Q: The target is a PqqD family protein from Nocardioides, and the site is a largely helical surface bordered by loops.

Target sequence: MRCSDGGVTVSLIERASDVAWVDDQTRVVVLRLGHLADLPLVLEGSAAAIWRLLEVGTSQLTLVRIIADMFNLSSSEVEGDVNRFLDSAEQAGVISRMQSE

Starting antibody Fv: VH: EVQLQESGPSLVKPSQTLSLTCSVTGDPVTSSQNSWIRKFPGNKLEYMGYISKSGSTTYHPSLKSRISITRDTSKNQYYLQLNSVTTEDTATYYCARGNLDYWGQGTSVTVSS VL: DIVLTQSPATLSVTPGDSVSLSCRASQSIDEFLHWYQQKSHESPRLLIKYAFLRMSGIPSRFSGSGSGTDFTLSINSVETEDFGMYFCQQDGNDNETFGGGTKLEIK

Structure prediction before any mutation:
Amino acid sequence: MRCSDGGVTVSLIERASDVAWVDDQTRVVVLRLGHLADLPLVLEGSAAAIWRLLEVGTSQLTLVRIIADMFNLSSSEVEGDVNRFLDSAEQAGVISRMQSE
Amino acid sequence: EVQLQESGPSLVKPSQTLSLTCSVTGDPVTSSQNSWIRKFPGNKLEYMGYISKSGSTTYHPSLKSRISITRDTSKNQYYLQLNSVTTEDTATYYCARGNLDYWGQGTSVTVSS
Amino acid sequence: DIVLTQSPATLSVTPGDSVSLSCRASQSIDEFLHWYQQKSHESPRLLIKYAFLRMSGIPSRFSGSGSGTDFTLSINSVETEDFGMYFCQQDGNDNETFGGGTKLEIK
Repeated sequence: MRCSDGGVTVSLIERASDVAWVDDQTRVVVLRLGHLADLPLVLEGSAAAIWRLLEVGTSQLTLVRIIADMFNLSSSEVEGDVNRFLDSAEQAGVISRMQSE
Repeated sequence: EVQLQESGPSLVKPSQTLSLTCSVTGDPVTSSQNSWIRKFPGNKLEYMGYISKSGSTTYHPSLKSRISITRDTSKNQYYLQLNSVTTEDTATYYCARGNLDYWGQGTSVTVSS
Repeated sequence: DIVLTQSPATLSVTPGDSVSLSCRASQSIDEFLHWYQQKSHESPRLLIKYAFLRMSGIPSRFSGSGSGTDFTLSINSVETEDFGMYFCQQDGNDNETFGGGTKLEIK
């Protein structure tokens, strides 16, 4: 038996093309290469892990699954935090979302 | 360091229940998901099912009517019961943990008259 | 059930060769495809999670790629300890399944 989908939107997430970063294995420091001086974004814990995973563009669903696995938690336990980080990173201009529909 | 060790009978008669034990050392059995996998003659692997951190179980549909996975937190063990076995249940049985990061050594079980 | 078809069934190579092993899924499983090595008389060993993540302690000559239905495990410059069986496994739904395996053997 197959369920009919009503049109599923999949957002592919990738690092913005105009950023530089340094990864010292404990944290990631990201700087947007804009013409205005911005403070660096410092990523630790799951935020740093997500940044490293975005070397290859991937979906929010995949990020949640991998983060849950890394921290030995369920997807429902980490989904909120993952989403909050992605929203903040997008607002800061260091990642982008692409609709695949 | 997490280690898993299977134990149980190597020979079971048809129609009987196969009962296997997985002993876990290095972590509490409740701190991760724990699975049973089997490998048939001819190198075919089958994911049989798992027990989650919370104790919820999920089973392969083809086995759902005759499989049971349970655990004993005081002994730090989890168990496989497979009812009404036939010769087609002859396989090497593995316990595994997490997203199959850690595997036991496997135990060979033959179902024969 | 999601069927995973591995090809080739057997791959005969000389140490130093580079090889690619294929795993194809009967329906999309996103990146939820994992690779295992099993040598004779040993338990399976997890090499790659989520199509592309190499596990700690796994040599860099192993790499994985793919998404959706087509997945590849690559071994650059095969070493003598690499011979054995390679299995893919998916957990894109509750009915986790394994591929039939590829045997990597010395030519």

Numbering runs sequentially along each chain. How do they meet?

A: Every structure and outcome here is computed, not measured. Light-chain Phe32 and Tyr50 cover the target around Arg65, which forms a salt bridge with light-chain Asp91. Both chains reach target Asp69, and the heavy chain hydrogen-bonds to target Asn72.

Q: Is heavy-chain serine 31 to threonine, with light-chain phenylalanine 52 to isoleucine, a predicted improvement?

A: No, a large step backward. Ser31's backbone bonds to target Asn72, and Phe52 grazes target Leu53 and Ile66. The candidate cannot be placed reliably, leaving the cause unclear.

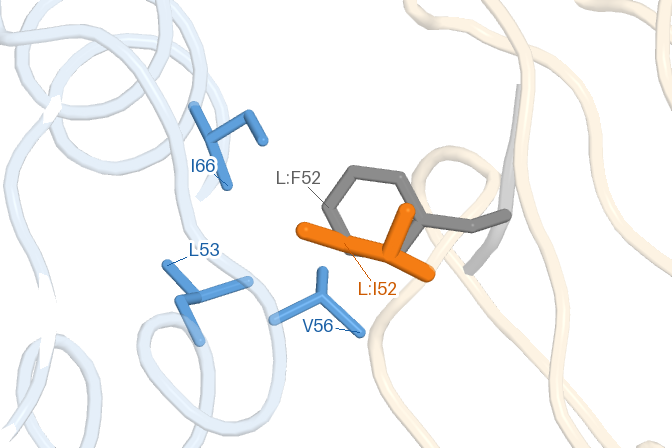
Light-chain phenylalanine 52 (gray) to isoleucine (orange), with target Leu53, Val56 and Ile66 (blue). Here and below, any dashes link polar atoms that lie close in one sampled model; the text goes by what most predictions agree on, which may be fewer bonds.

Q: Are heavy-chain lysine 53 to tyrosine and light-chain leucine 53 to tyrosine expected to strengthen binding?

A: No, they are predicted to weaken it. The lysine bonds to target Asn72's backbone, and the leucine rests against target Leu53. Rings may fit poorly, but their placement is uncertain.

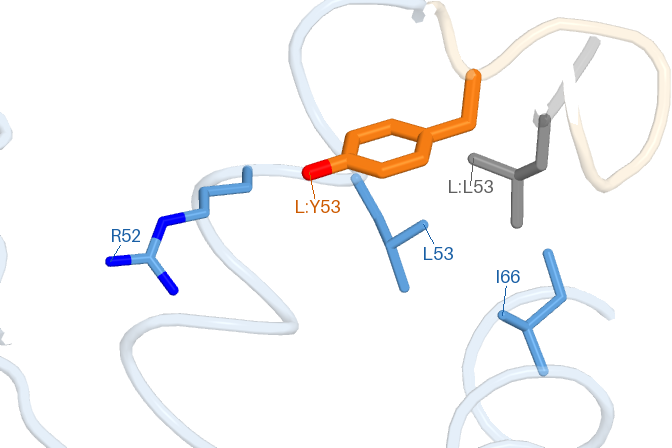
Light-chain leucine 53 to tyrosine, with target Arg52, Leu53 and Ile66.

Q: Light-chain aspartate 30 to arginine and aspartate 91 to glutamate: gain, loss, or wash?

A: A large predicted loss, with no dependable pose. Asp30 only brushes target Leu61, while Asp91 pairs with target Arg65. Either the reversed charge or the longer acid could be responsible.

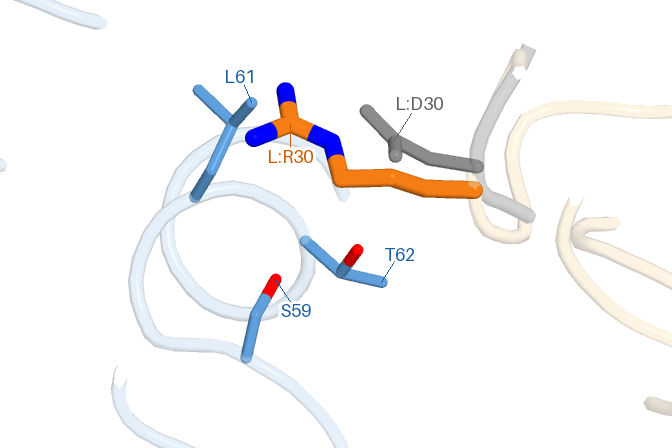
Light-chain aspartate 30 to arginine, overlaid near target Ser59, Leu61 and Thr62.

Q: Good or bad for binding: light-chain phenylalanine 32 to tyrosine?

A: Very bad, as modelled. Phe32 lies against target Leu61, Thr62 and Arg65. The new arrangement is unresolved, but this spot may not accommodate an added hydroxyl.

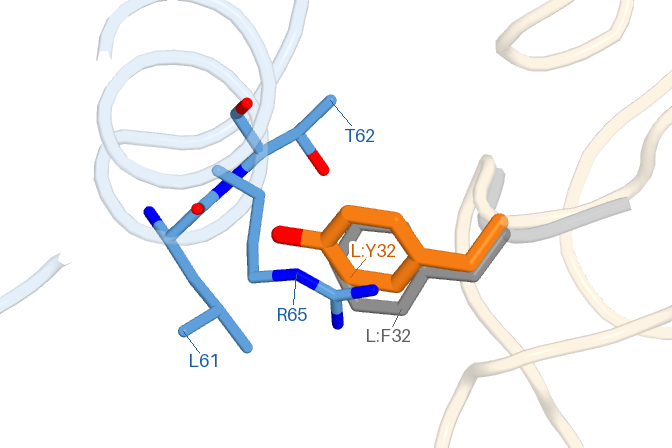
Light-chain phenylalanine 32 to tyrosine, overlaid near target Leu61, Thr62 and Arg65.

Q: Are heavy-chain proline 28 to serine and serine 32 to tyrosine harmful or helpful?

A: Helpful, by prediction, and this becomes the current lead. Position 28 makes no lasting contact either way. Ser32 skims target Asn72, whereas Tyr32 lies against it. That extra surface may help, though neither replacement is tested alone.

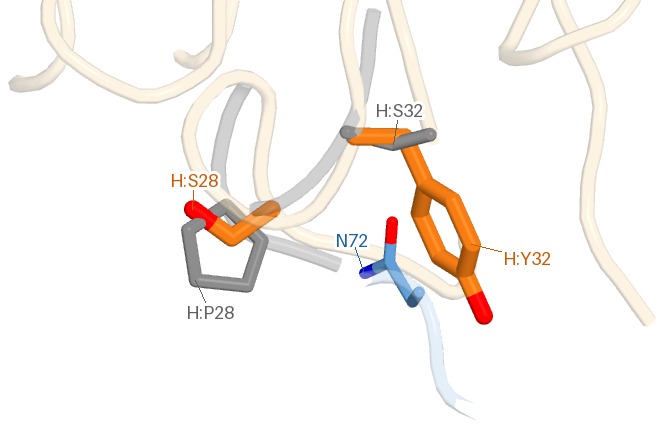
Heavy-chain serine 32 to tyrosine and proline 28 to serine, with target Asn72.

Q: Is weaker binding expected from light-chain tyrosine 50 to leucine and aspartate 91 to leucine?

A: Yes, far weaker binding is predicted. Tyr50 covers target Thr62, Arg65 and Ile66 and bonds to Asp69, while Asp91 pairs with target Arg65. Leucines can make neither polar link, and no trustworthy pose emerges.

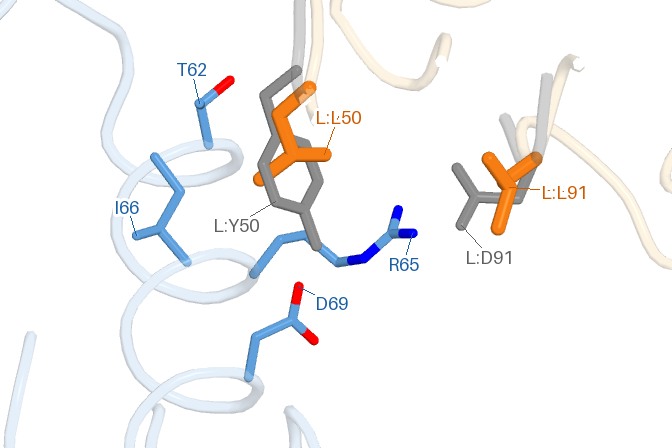
Light-chain tyrosine 50 and aspartate 91 to leucines, overlaid near target Arg65, Ile66 and Asp69.

Q: Is heavy-chain glutamine 33 to lysine predicted to improve on the current lead?

A: No, it falls far behind. Neither residue steadily touches the target, yet the antibody shifts, separating light-chain Glu31, Phe32 and Tyr50 from target Thr58, Leu61 and Arg65, respectively. The effect seems indirect.

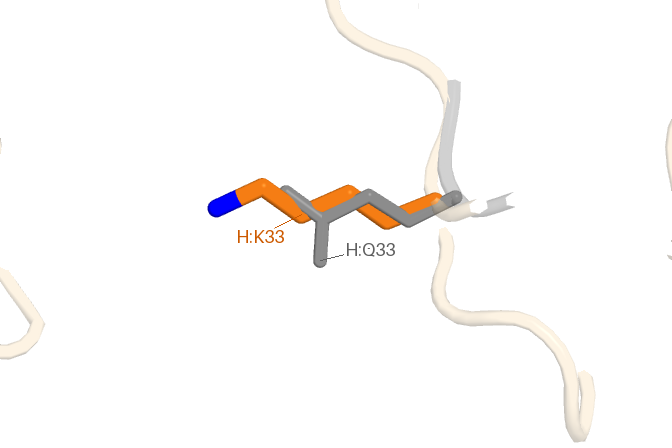
Heavy-chain glutamine 33 to lysine, overlaid, with no target residue nearby.

Q: Is heavy-chain glutamine 33 to lysine predicted to strengthen binding alongside light-chain isoleucine 29 to valine?

A: No, much weaker binding is expected. Neither position holds the target before or after, but the pose moves. Hydrogen bonds vanish from heavy-chain Ser31 to target Asn72, and from light-chain Glu31 to target Thr58 and Thr62.

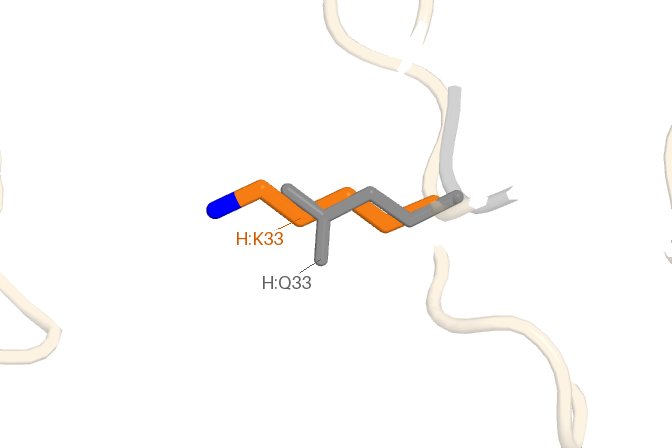
Heavy-chain glutamine 33 to lysine in this candidate, overlaid, with no target residue in view.

Q: Heavy-chain tyrosine 32 to arginine with light-chain tyrosine 50 to histidine: gain, loss, or wash?

A: A heavy computed loss. One tyrosine rests on target Asn72, and the other spans the target helix from Thr62 to Asp69. Without a credible new pose, the blame cannot be divided.

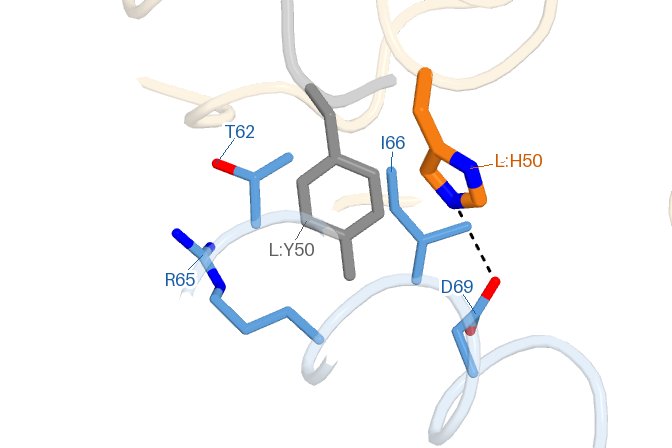
Light-chain tyrosine 50 to histidine, with target Thr62, Arg65, Ile66 and Asp69.

Q: Good or bad: light-chain glutamate 31 to leucine?

A: Good, as predicted, and it joins the current lead. Glutamate's hydrogen bonds to target Thr58 and Thr62 give way to leucine's contact with target Val56 and Ile66, a nonpolar patch that plausibly suits it. The antibody shifts, and light-chain Asp30 now bonds to target Thr62. Light-chain Phe32 trades target Leu61 for Ile66, while light-chain Tyr50 and Leu53 leave target Arg65 and Ile66, respectively.

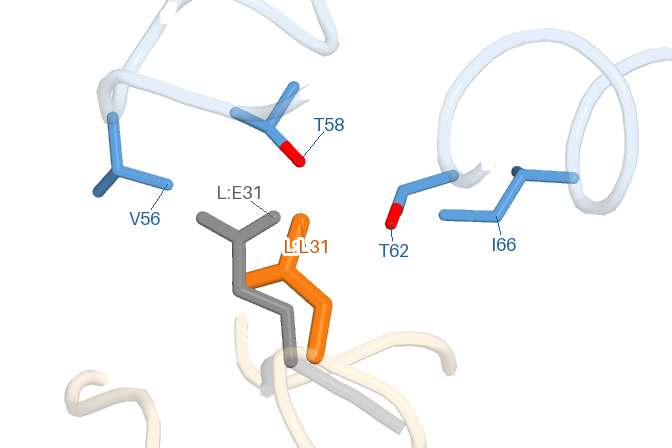
Light-chain glutamate 31 to leucine, overlaid near target Val56, Thr58, Thr62 and Ile66.

Q: Are heavy-chain lysine 53 to asparagine and light-chain lysine 49 to tyrosine harmful or helpful?

A: Neither, the predictions suggest. The asparagine loses lysine's bonds to target Asn72. Tyr49 settles against target Met70, whereas Lys49 only grazes target Asp69, and light-chain Leu53 gains target Arg52. These changes may cancel, and neither replacement is kept.

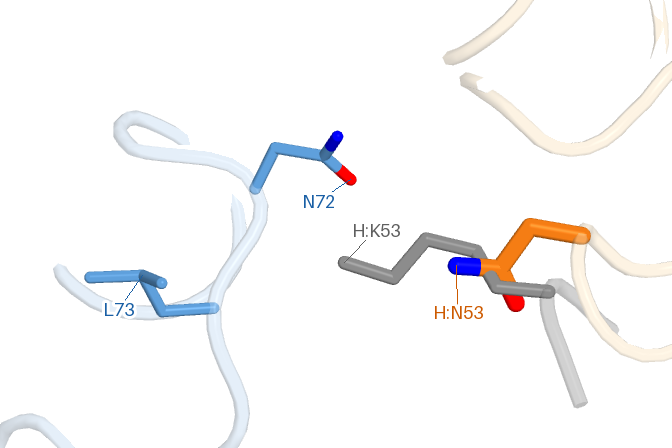
Heavy-chain lysine 53 to asparagine, with target Asn72 and Leu73.

Q: Is weaker binding expected from heavy-chain tyrosine 32 to leucine?

A: No, comparable binding is predicted. Leucine scarcely reaches target Asn72, so the ring's fuller contact seems dispensable. The current lead keeps tyrosine.

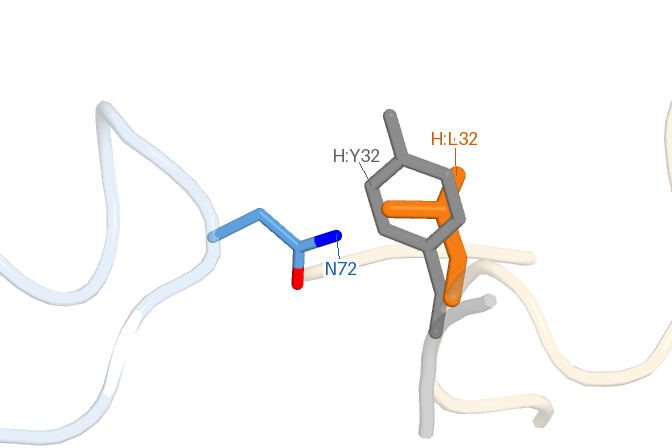
Heavy-chain tyrosine 32 to leucine, with target Asn72.

Q: Are heavy-chain lysine 53 to arginine and asparagine 99 to aspartate a predicted improvement?

A: No, roughly equal, so neither is adopted. Arginine keeps the packing and backbone bond at target Asn72 but loses the side-chain bond. Position 99 loses a faint touch on target Asp69, while light-chain Tyr50 gains target Met70.

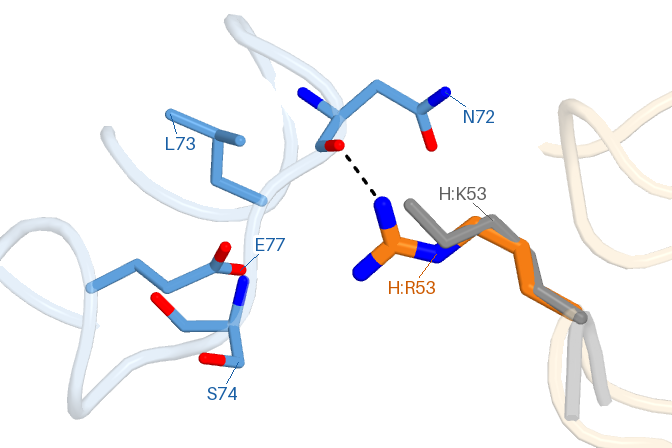
Heavy-chain lysine 53 to arginine, with target Asn72, Leu73, Ser74 and Glu77.

Q: Are light-chain phenylalanine 32 to valine and tyrosine 50 to arginine predicted to strengthen binding?

A: No, they are expected to weaken it greatly. Together the rings cover target Thr62, Arg65, Ile66 and Asp69. Removing both may strip too much packing, though the resulting pose is uncertain.

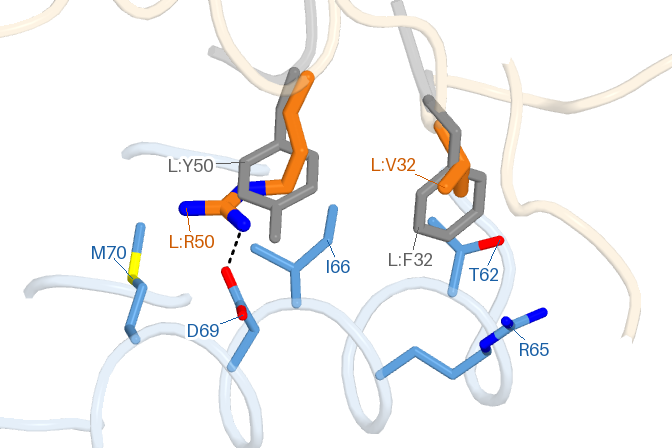
Light-chain phenylalanine 32 to valine and tyrosine 50 to arginine, with target Arg65, Ile66 and Asp69.

Q: Heavy-chain glycine 98 to histidine with light-chain phenylalanine 52 to leucine: gain, loss, or wash?

A: A predicted gain, and both enter the current lead. Unlike glycine, His98 brushes target Asp69. Leu52 retains target Leu53 and Glu55 but releases Val56. Light-chain Tyr50 and Leu53 gain target Met70, and that leucine also meets target Arg52. Broader packing may explain it, but neither replacement earns sole credit.

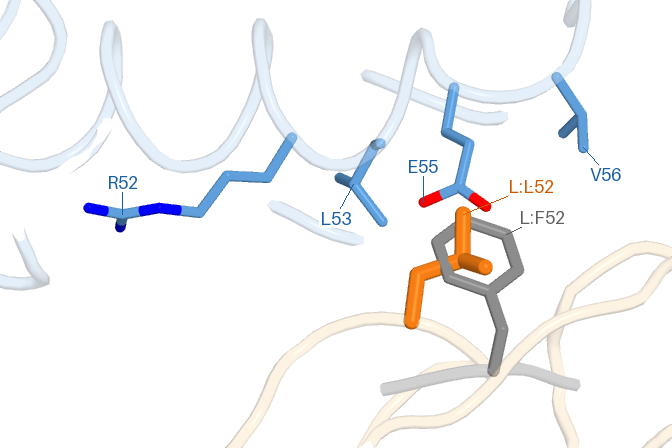
Light-chain phenylalanine 52 to leucine, with target Arg52, Leu53, Glu55 and Val56.

Q: Good or bad: light-chain tyrosine 50 to isoleucine and arginine 54 to histidine?

A: Very bad, as computed. Ile50 keeps target Ile66 and reaches target Leu53, but loses Met70 and the bond to Asp69. His54 drops arginine's hydrogen bond to target Gln25. Either loss could matter.

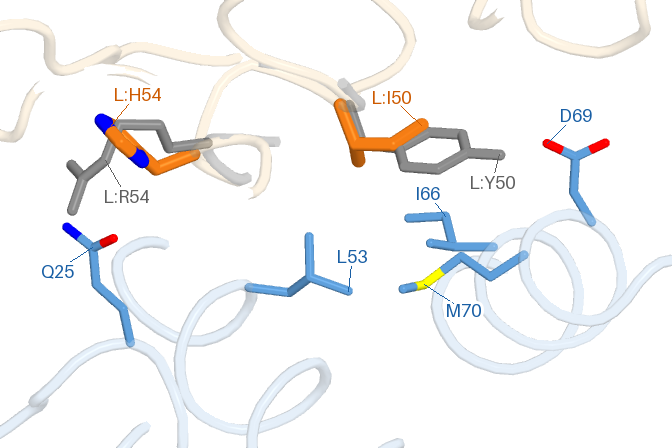
Light-chain tyrosine 50 to isoleucine and arginine 54 to histidine, with target Gln25, Ile66 and Asp69.

Q: Is light-chain tyrosine 50 to aspartate harmful or helpful?

A: Neither, by prediction, and tyrosine stays. Aspartate keeps target Ile66 but loses Asp69 and Met70, and light-chain Leu53 also leaves that methionine. In possible compensation, light-chain Lys49 forms a salt bridge with target Asp69, and light-chain Asp91 no longer crowds that like charge.

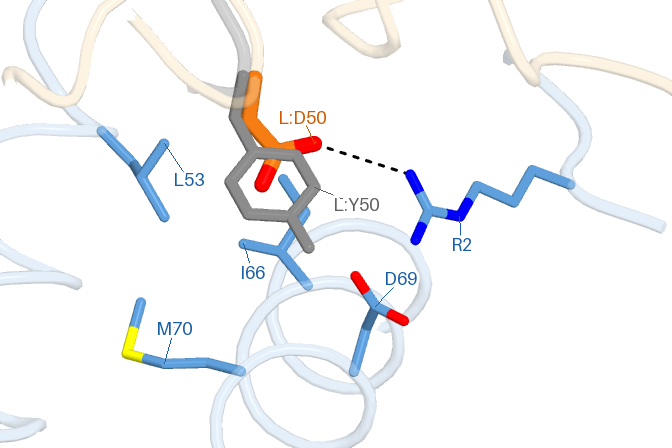
Light-chain tyrosine 50 to aspartate, with target Ile66, Asp69 and Met70.

Q: Is weaker binding expected from light-chain phenylalanine 32 to tyrosine and tyrosine 50 to isoleucine?

A: Yes, much weaker binding is predicted. Tyr32 keeps target Ile66 but exchanges packing against Thr62 and Arg65 for a hydrogen bond to Arg65. Ile50 again trades target Asp69 and Met70 for target Leu53. The added hydroxyl is suspect, given its earlier result alone.

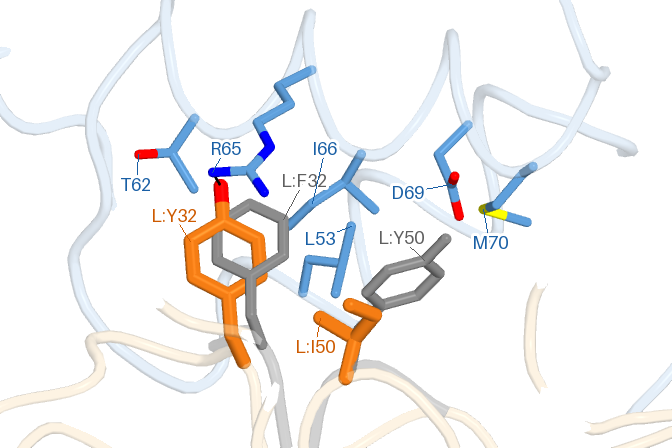
Light-chain phenylalanine 32 to tyrosine and tyrosine 50 to isoleucine, with target Thr62, Arg65, Ile66 and Asp69.

Q: Which design comes out best?

A: The one carrying heavy-chain Ser28, Tyr32 and His98 with light-chain Leu31 and Leu52. It is predicted to bind far better than the start, with a confidently modelled interface.

Its sequence: VH: EVQLQESGPSLVKPSQTLSLTCSVTGDSVTSYQNSWIRKFPGNKLEYMGYISKSGSTTYHPSLKSRISITRDTSKNQYYLQLNSVTTEDTATYYCARHNLDYWGQGTSVTVSS VL: DIVLTQSPATLSVTPGDSVSLSCRASQSIDLFLHWYQQKSHESPRLLIKYALLRMSGIPSRFSGSGSGTDFTLSINSVETEDFGMYFCQQDGNDNETFGGGTKLEIK

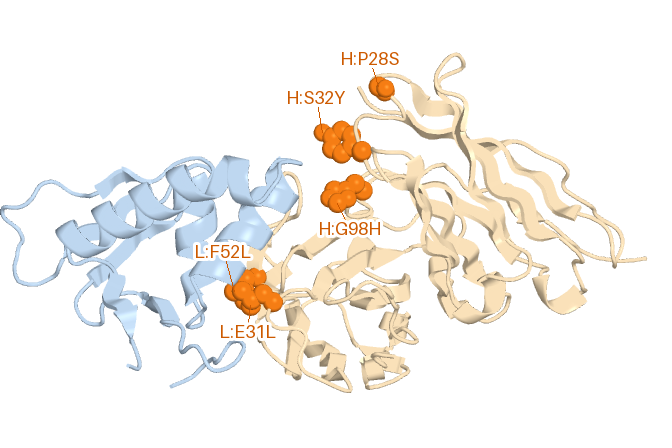
The final complex, with the target pale blue, the binder pale orange and changed side chains as orange spheres.

Q: What does this target want from a binder?

A: The predictions favor nonpolar light-chain packing: Leu31 against target Val56 and Ile66, Phe32 against target Thr62, Arg65 and Ile66, and Leu52 and Leu53 around target Leu53. Light-chain Tyr50 spans target Ile66, Asp69 and Met70, although aspartate does comparably. Its other replacements fare badly, but always alongside a second change.

Hydrogen bonds surround this patch, from light-chain Asp30 and Arg54 to target Thr62 and Gln25, heavy-chain Asn99 to target Asp69, and heavy-chain Ser31 and Lys53 to target Asn72. The heavy chain allows some latitude at positions 32 and 53.

The predictions most clearly disfavor tyrosine at light-chain position 32 and lysine at heavy-chain position 33, even though the latter makes no steady contact with the target.